Nanobody substitutions against a DUF3108 domain-containing protein

The binder covered a surface of β-strands and adjoining loops on the DUF3108 domain-containing protein from Xanthocytophaga flavus, where aromatic and aliphatic side chains lay among polar and charged ones. All structures and binding changes came from a model's prediction of each variant's interface, not from measurement.

Target sequence: MRIFILLGLLFCPSLVSGQNLILYGKVGGYDSGQGNKLYYTSKGKAFNEKEFIIFNSTRTYFLKLPIKKLEQEKIQTLLFSLDPKVDGSEKDACVYEVHVGEIIKSEAFKSKKSIEIKSDLLIDVNCIVGLEQKAEFEGGGQFVGSYQMIIGDTTHSVELKNSNYRYKAILDKKPKDQLDVELGIWSYDSNTNTLKFTVYRRANELFGVNVFTEKTYEFKVKEDGEKLSFESAMGKLEKL

Starting nanobody (VHH, 112 residues): EVQLVESGGGLVQAGGSLRLSCVASGIISDDDMLAWYRQPPGNERDWVATIADDVTISADSVKGRFTVSRDNAKNTLYLQMNSLEPEDTATYYCWDYDRQIWGQGTLVTVSS

Structure prediction before any mutation:
């Protein structure tokens, strides 16, 4: 099965005209010296060196996907890579997934003629030929756990895992397809007895899409007997 | 063998407006994905705005000031530029994603 996205001339666009899914965003992790091609395929198929889209010096990509074609070919997930020789396995950090099947069936877009959705592709630079990069991690392991804060009618849940990797969604009472989570890292500063959360992306995990962002939250650590909580001007995260 | 020809560039003072045109020598339709890019002096081409189907998408730096549109009957893509700033000085190019062709460019100079 082939994904021939688009490109009008080959598909006689007027014959497949109708609803489209328009994906666009930034390509992260790309070194400007590695060319300008973004390869794509459906999950379960190998990348093809002849199936790509071009992004330019702004590192912005655009992909137009006829929804009728996605449905006819039963394509649920697209894979993206800067290297057409990767195999697309789940262990391959060089591959980024977008869950196009979940996007096109979402009630949030049901009335739209065309669906436009931003998804920045955070493709690890380790994928660019011969590079290896080891992450260094640091944090306060004693604070690993799940926490909650309630602000008005909104419940915010935080999960701190592996001291440098764990980040947390602010969870609202929204339909699942409208829920964004914040993802990032956290650290503990014992000199000030504070936790700092650094958010680097906002994600819709159902759709597999992300937007690059930058936010910082700071909390003071409080212990009241055996109860652990984190306090800020926004409110109080209490351990669950 | 479609060619794209931009026009409408020129010298304008900051705060002014210009409207760029990009005429295609062949037929374009609503199904074509078309864009404006710009190349500031000494720099690489930057994306400005894209039109696809009934959707327009603009770079954050021009959002609210620039509007992309098209007239398929005239095979023409437009860029309306308002509230121009000196940083908007560049050669502006139209781009056809489907045919992978560029126009020749039209120079916009915004004086302070």
């Amino acid at each position: 099965m082939r994904i021939f996205i688009l490109l009008g001339l080959l598909f006689c666009p007027s014959l497949v005209s109708g609803q489209n899914l328009i994906l666009y965003g930034k390509v992260g992790g790309y070194d400007s010296g590695q060319g300008n091609k973004l390869y794509y395929t459906s999950k379960g198929k190998a990348f093809n060196e002849k199936e790509f889209i071009i992004f330019n010096s702004t590192r912005t990509y655009f992909l137009k996907l006829p929804i009728k074609k996605l449905e006819q070919e039963k394509i649920q997930t697209l894979l993206f890579s800067l290297d057409p020789k990767v195999d697309g396995s789940e262990k391959d950090a060089c591959v980024y997934e977008v869950h196009v099947g979940e996007i096109i069936k979402s009630e949030a877009f049901k009335s739209k003629k065309s669906i436009e959705i931003k998804s920045d592709l955070l493709i690890d630079v380790n994928c660019i030929v011969g590079l290896e990069q080891k992450a260094e991690f640091e944090g306060g392991g004693q604070f690993v756990g799940s926490y909650q804060m309630i602000i008005g009618d909104t419940t915010h849940s935080v999960e701190l895992k592996n001291s440098n990797y764990r980040y947390k969604a602010i969870l609202d009472k929204k339909p699942k397809d409208q829920l964004d989570v914040e993802l990032g890292i956290w650290s503990y500063d014992s000199n000030t007895n504070t936790l700092k959360f650094t958010v680097y992306r906002r994600a819709n995990e159902l759709f597999g899409v992300n937007v690059f962002t930058e936010k910082t939250y700071e909390f003071k650590v409080k212990e009241d007997g055996e109860k652990l909580s984190f306090e800020s001007a926004m409110g109080k995260l209490e351990k669950l | 063998e479609v060619q794209l020809v931009e026009s409408g560039g020129g010298l304008v003072q900051a705060g002014g407006s210009l409207r760029l045109s990009c005429v295609a020598s062949g037929i374009i339709s609503d199904d074509d994905m078309l864009a404006w890019y710009r190349q500031p002096p000494g720099n690489e081409r930057d994306w400005v705005a894209t039109i696809a189907d009934d959707v327009t998408i603009s770079a954050d730096s021009v959002k609210g000031r620039f509007t992309v549109s098209r007239d398929n009957a005239k095979n023409t893509l437009y860029l309306q530029m308002n509230s121009l700033e000196p940083e908007d000085t560049a050669t502006y190019y139209c781009w056809d994603y489907d045919r992978q062709i560029w126009g020749q460019g039209t120079l916009v100079t915004v004086s302070s």

Numbering is sequential along each chain rather than by an antibody scheme, and residues belong to the binder unless marked as the target's. Initially, Met33, Trp47, Thr50, Ile57 and Tyr97 gathered around target Phe62. CDR2 also reached target Asn20, Ile22, Tyr24, Ser114 and Glu116, while the framework met the target's Asn56–Thr58 loop.

1. In silico, the T56I variant's affinity was on par with the starting design's. Thr56 in CDR2 had no stable target contact, and isoleucine only grazed target Glu116, suggesting that the added hydrophobic surface found little to cover. The starting sequence remained the working design.

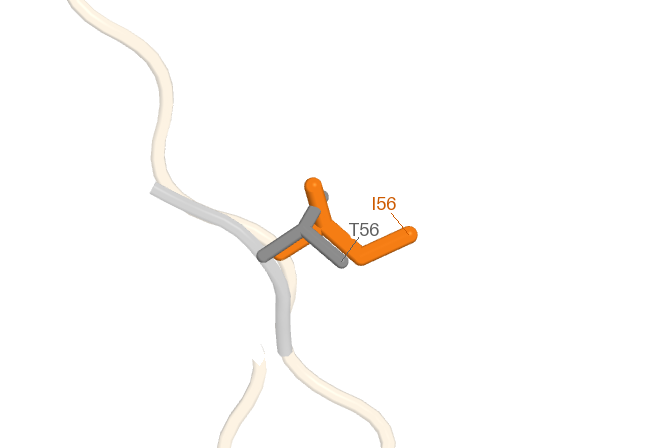
T56I, with no target residue near enough to draw; close-ups show old side chains in gray, new ones in orange and target residues in blue. Dashes in these pictures mark polar contacts in a single prediction; the text follows the consensus of the predictions, so the two can differ.

2. Variant A52V gave a large predicted affinity gain. Ala52 in CDR2 had scarcely reached target Ile22, whereas valine rested against it, probably filling a hydrophobic gap. The pose also shifted: Asp53 settled against target Ser114, and Asp98 in CDR3 replaced it as the salt-bridge partner of target Lys64. A52V was carried forward.

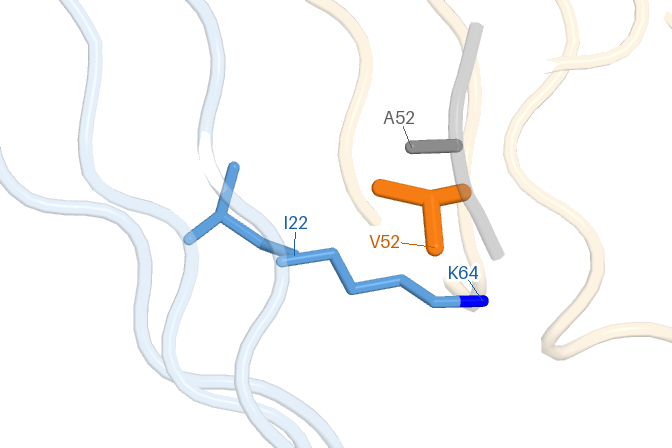
A52V with target Ile22 and Lys64.

3. Given D30I+M33N+Y97F, the variant was expected to fall far short of the working design in binding. In CDR1, Asp30 had brushed target Lys113, and Met33 had lain against target Ile22, Phe62 and Lys64. Tyr97 in CDR3 had hydrogen-bonded to the backbone of target Lys64. The variant could not be placed reliably. Losing methionine's hydrophobic bulk or tyrosine's hydroxyl may have mattered, but the effects were not separated.

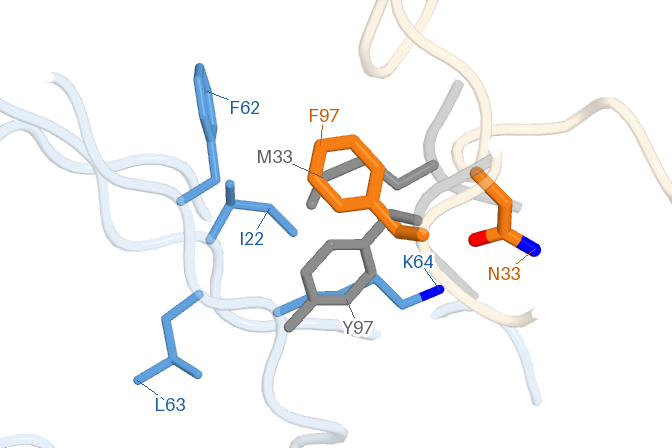
Y97F and M33N superimposed on the earlier pose, with target Ile22, Phe62, Leu63 and Lys64.

4. Against the working design, T50V+S58Y+Q100R likely won on predicted binding. In CDR2, Val50 kept threonine's contact with target Phe62 while exchanging a hydroxyl for a methyl, plausibly a better match for the ring. Neither serine nor tyrosine at position 58 engaged the target steadily. In CDR3, Arg100 lightly touched target Ile54, where glutamine had made no lasting contact, and framework Asp46 gained a hydrogen bond to target Thr58. No substitution could be credited alone, and all three were kept.

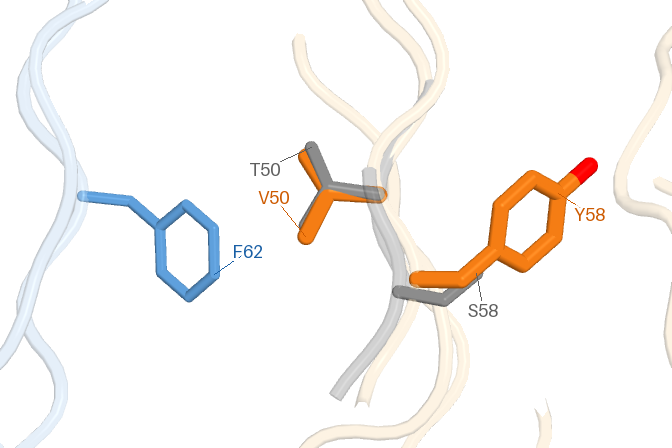
T50V and S58Y with target Phe62.

5. Against the working design, the I57K variant lost heavily on modelled affinity. Like isoleucine, lysine at this CDR2 position lay against target Tyr24 and Phe62, and it added a hydrogen bond to target Tyr24 and a salt bridge to target Glu116. The cost of desolvating a charge beside aromatic rings may have outweighed these bonds. Elsewhere, Asp46 replaced Glu44 in bonding to target Ser57, and Asp54 lost contact with target Lys113.

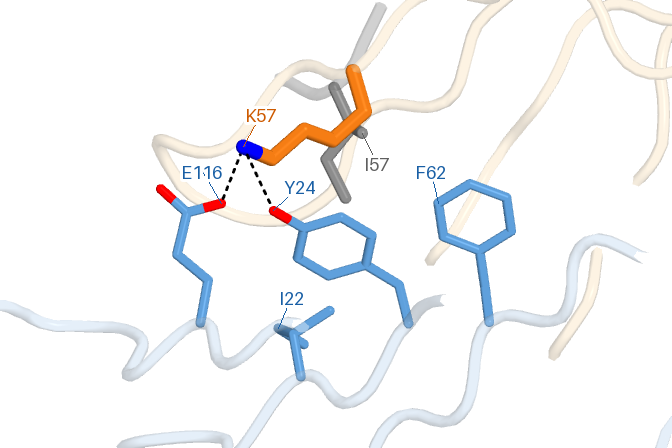
I57K with target Ile22, Tyr24, Phe62 and Glu116.

6. In silico, the affinity of D32E+D53R+T56K declined relative to the working design. Asp53 had hydrogen-bonded to target Asn20 and Ser114, whereas the longer arginine only skimmed target Val16, Ser17, Gly18 and Asn20, a possible cause of the decline. Position 32 in CDR1 stayed in marginal contact with target Lys64, and position 56 lost its faint contact with target Glu116. Met33 and Ile57 left target Phe62, although Met33 gained target Ile22 and Tyr97 engaged target Lys64.

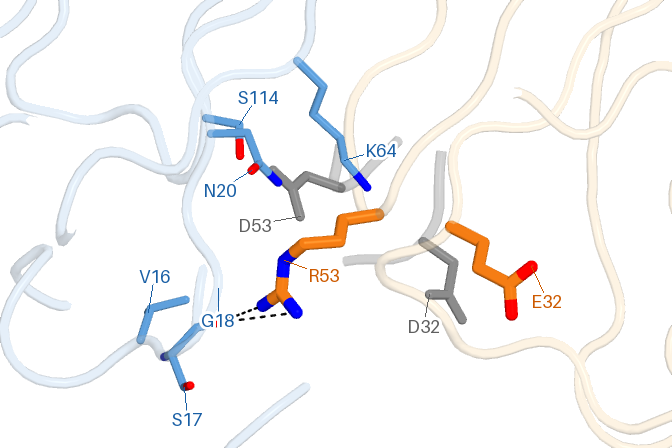
D53R and D32E with target Val16, Ser17, Gly18, Asn20, Lys64 and Ser114.

7. Variant V52L gave predicted affinity parity. Leucine retained valine's contact with target Ile22 and extended to target Asn20 and Lys64. Other contacts formed nearby, but Met33 and Ile57 lost target Phe62, and Asp53 lost its bond to target Asn20. Gains and losses apparently cancelled, and Val52 stayed.

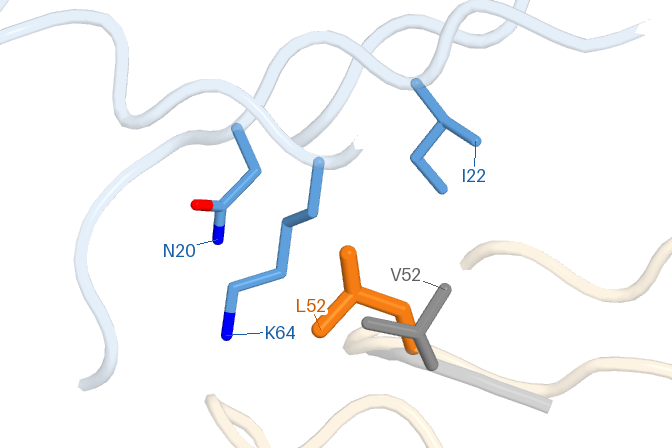
V52L with target Asn20, Ile22 and Lys64.

8. Given D53N, the variant was expected to equal the working design in binding. The similarly sized amide preserved the hydrogen bonds to target Asn20 and Ser114, suggesting that shape and hydrogen bonding mattered more here than charge. Asp53 was retained.

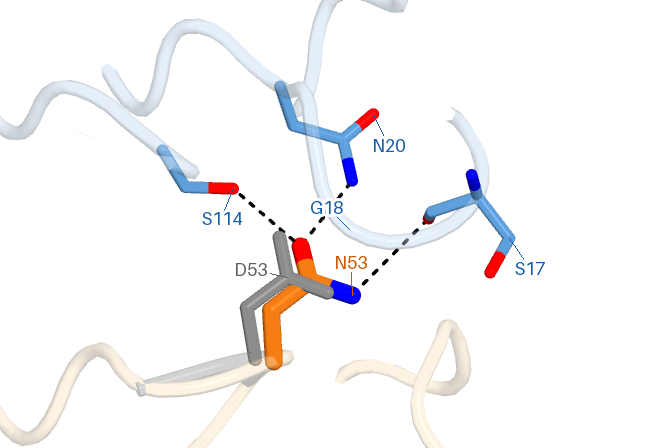
D53N with target Ser17, Gly18, Asn20 and Ser114.

9. Against the working design, D30E likely tied on predicted binding. The longer glutamate turned a glancing CDR1 contact with target Lys113 into a salt bridge. Such pairs often yield little when water competes for both charges, which may have applied here. The substitution was not kept.

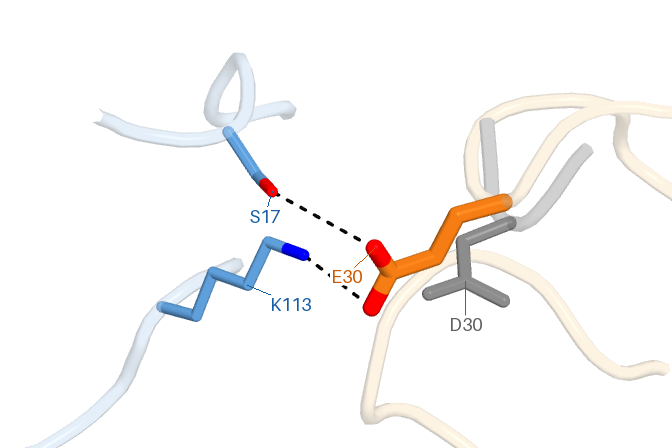
D30E with target Ser17 and Lys113.

10. Against the working design, the D31L+I57Y+R100M variant lost by a wide margin on computed affinity. Previously, Asp31 in CDR1 had made a backbone hydrogen bond to target Lys64, Ile57 had rested on target Tyr24 and Phe62, and Arg100 had grazed target Ile54. No dependable pose emerged for the variant. Tyrosine may have crowded the target's aromatic pair, but its effect was not isolated.

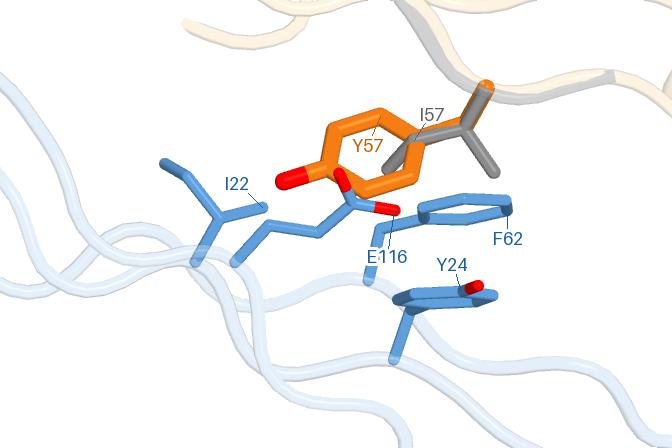
I57Y superimposed on the earlier pose, with target Ile22, Tyr24, Phe62 and Glu116.

11. In silico, the affinity of V52M+D53H+R100L fell far below the working design's. Met52 reached target Asn20, Ile22 and Lys64, as the tolerated leucine had. His53 kept the bond to target Ser114 and met target Lys113 but lost the bond to target Asn20, while Leu100 gave up the slight contact with target Ile54. Two larger neighbours may have strained CDR2, although the contacts did not clearly explain so large a loss.

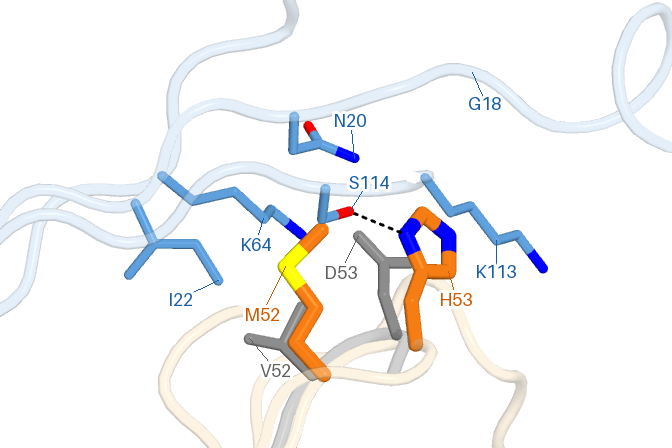
D53H and V52M with target Asn20, Ile22, Lys64, Lys113 and Ser114.

12. Variant D31T left predicted affinity about level. The backbone hydrogen bond to target Lys64 survived, consistent with an interaction that did not need the aspartate side chain. The working design was unchanged.

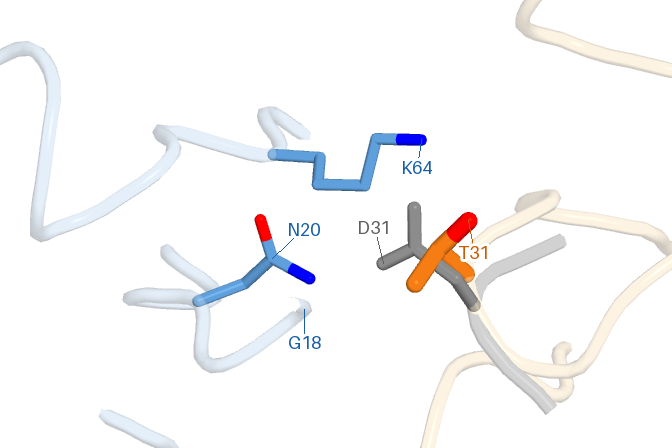
D31T with target Gly18, Asn20 and Lys64.

13. Given T56K, the variant was expected to match the working design in binding. Lysine lost threonine's faint contact with target Glu116, while Asp31 gained a salt bridge to target Lys64. This tolerance pointed to D53R, D32E or a combined effect as the source of the decline in trial 6. Thr56 stayed.

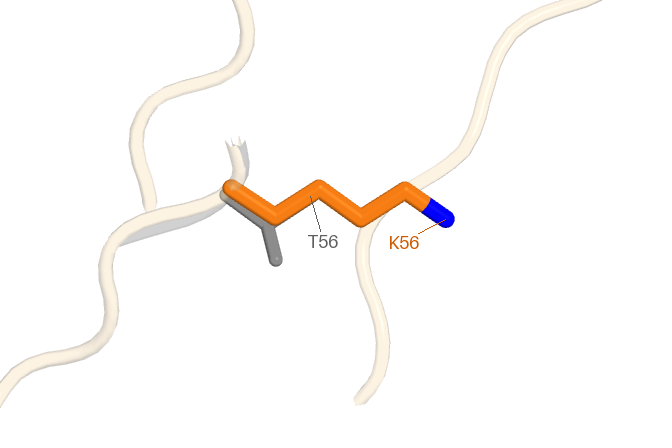
T56K, with no target residue near enough to draw.

14. Against the working design, I57Y+Y97M+R100L likely lost heavily on predicted binding. Ile57 had sat against target Tyr24 and Phe62, whereas Tyr97 and Arg100 had only brushed target Phe62 and Ile54, respectively. The variant's placement was too uncertain to assign contacts. It shared both I57Y and the removal of Arg100 with trial 10, so either could have contributed.

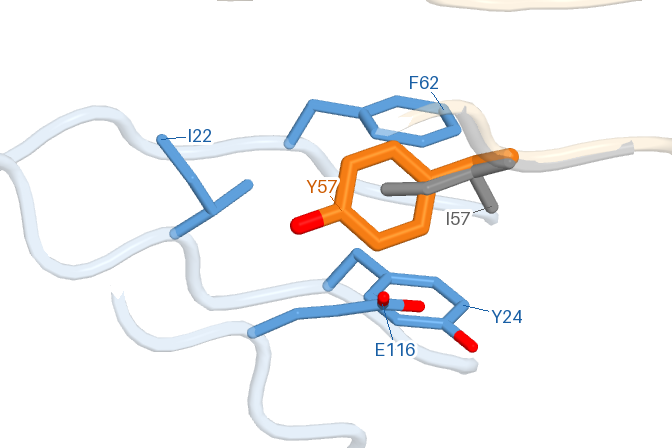
I57Y overlaid on the earlier pose, with target Ile22, Tyr24, Phe62 and Glu116.

15. Against the working design, the Y97F variant tied on modelled affinity. Phenylalanine made fuller contact with target Phe62, while Ile57 lost its contact with that ring. The hydroxyl thus seemed dispensable, which shifted suspicion in trial 3 toward the CDR1 substitutions, although Tyr97 had different contacts in that earlier design. Tyr97 was retained.

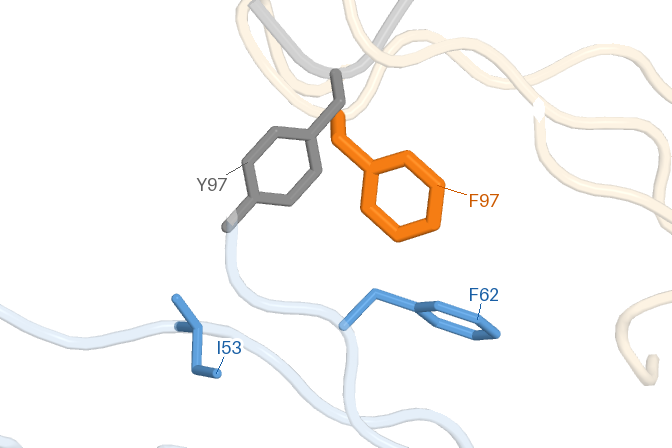
Y97F with target Ile53 and Phe62.

16. In silico, the D54E variant's affinity was comparable to the working design's. Asp54 in CDR2 had leaned on target Lys113, and the longer glutamate instead hydrogen-bonded to the backbone of target Ser114. This apparently even exchange was not carried forward.

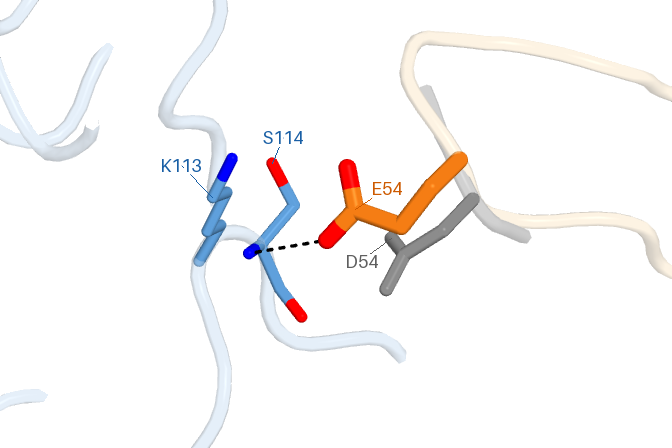
D54E with target Lys113 and Ser114.

The best design overall came from trial 4 and carried T50V+A52V+S58Y+Q100R. Its predicted binding was far better than that of the starting design, and its interface was modelled with moderate confidence.

Final sequence: EVQLVESGGGLVQAGGSLRLSCVASGIISDDDMLAWYRQPPGNERDWVAVIVDDVTIYADSVKGRFTVSRDNAKNTLYLQMNSLEPEDTATYYCWDYDRRIWGQGTLVTVSS

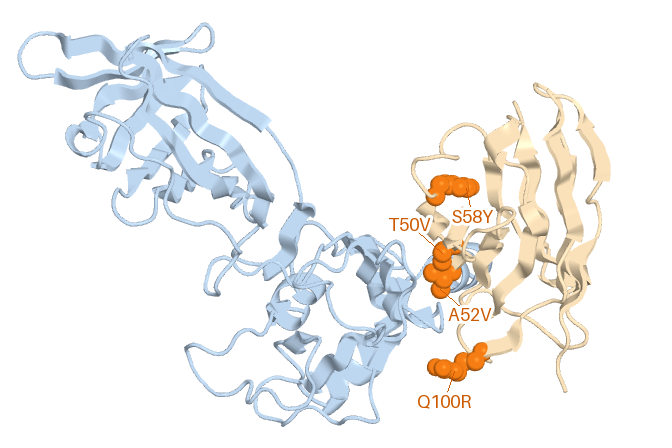
The final complex, with the target in pale blue, the binder in pale orange and side chains that differ from the start as orange spheres.

Overall, the predictions favored hydrophobic coverage of target Ile22, Tyr24 and Phe62, supplied by Met33, Trp47, Val50, Val52 and Ile57. The clearest preferences were for valine or leucine over alanine at position 52 and for isoleucine over lysine at position 57. Val50 was supported only together with Tyr58 and Arg100. Around this core, position 53 suited a short hydrogen-bonding side chain, aspartate or asparagine, facing target Asn20 and Ser114. Asp98 paired with target Lys64, and framework Glu44, Asp46 and Trp47 bonded to the target's Asn56–Thr60 segment, although these four positions were never varied.

The predictions argued against lysine at position 57, even with its extra polar bonds. Tyrosine at 57, arginine or histidine at 53, asparagine at 33 and hydrophobic replacements for Arg100 also warranted caution, but were seen only in combinations. Single substitutions at positions 30, 31, 54, 56 and 97 changed little, so the predictions favored a close aliphatic fit on the target's strands over added polar contacts at the rim.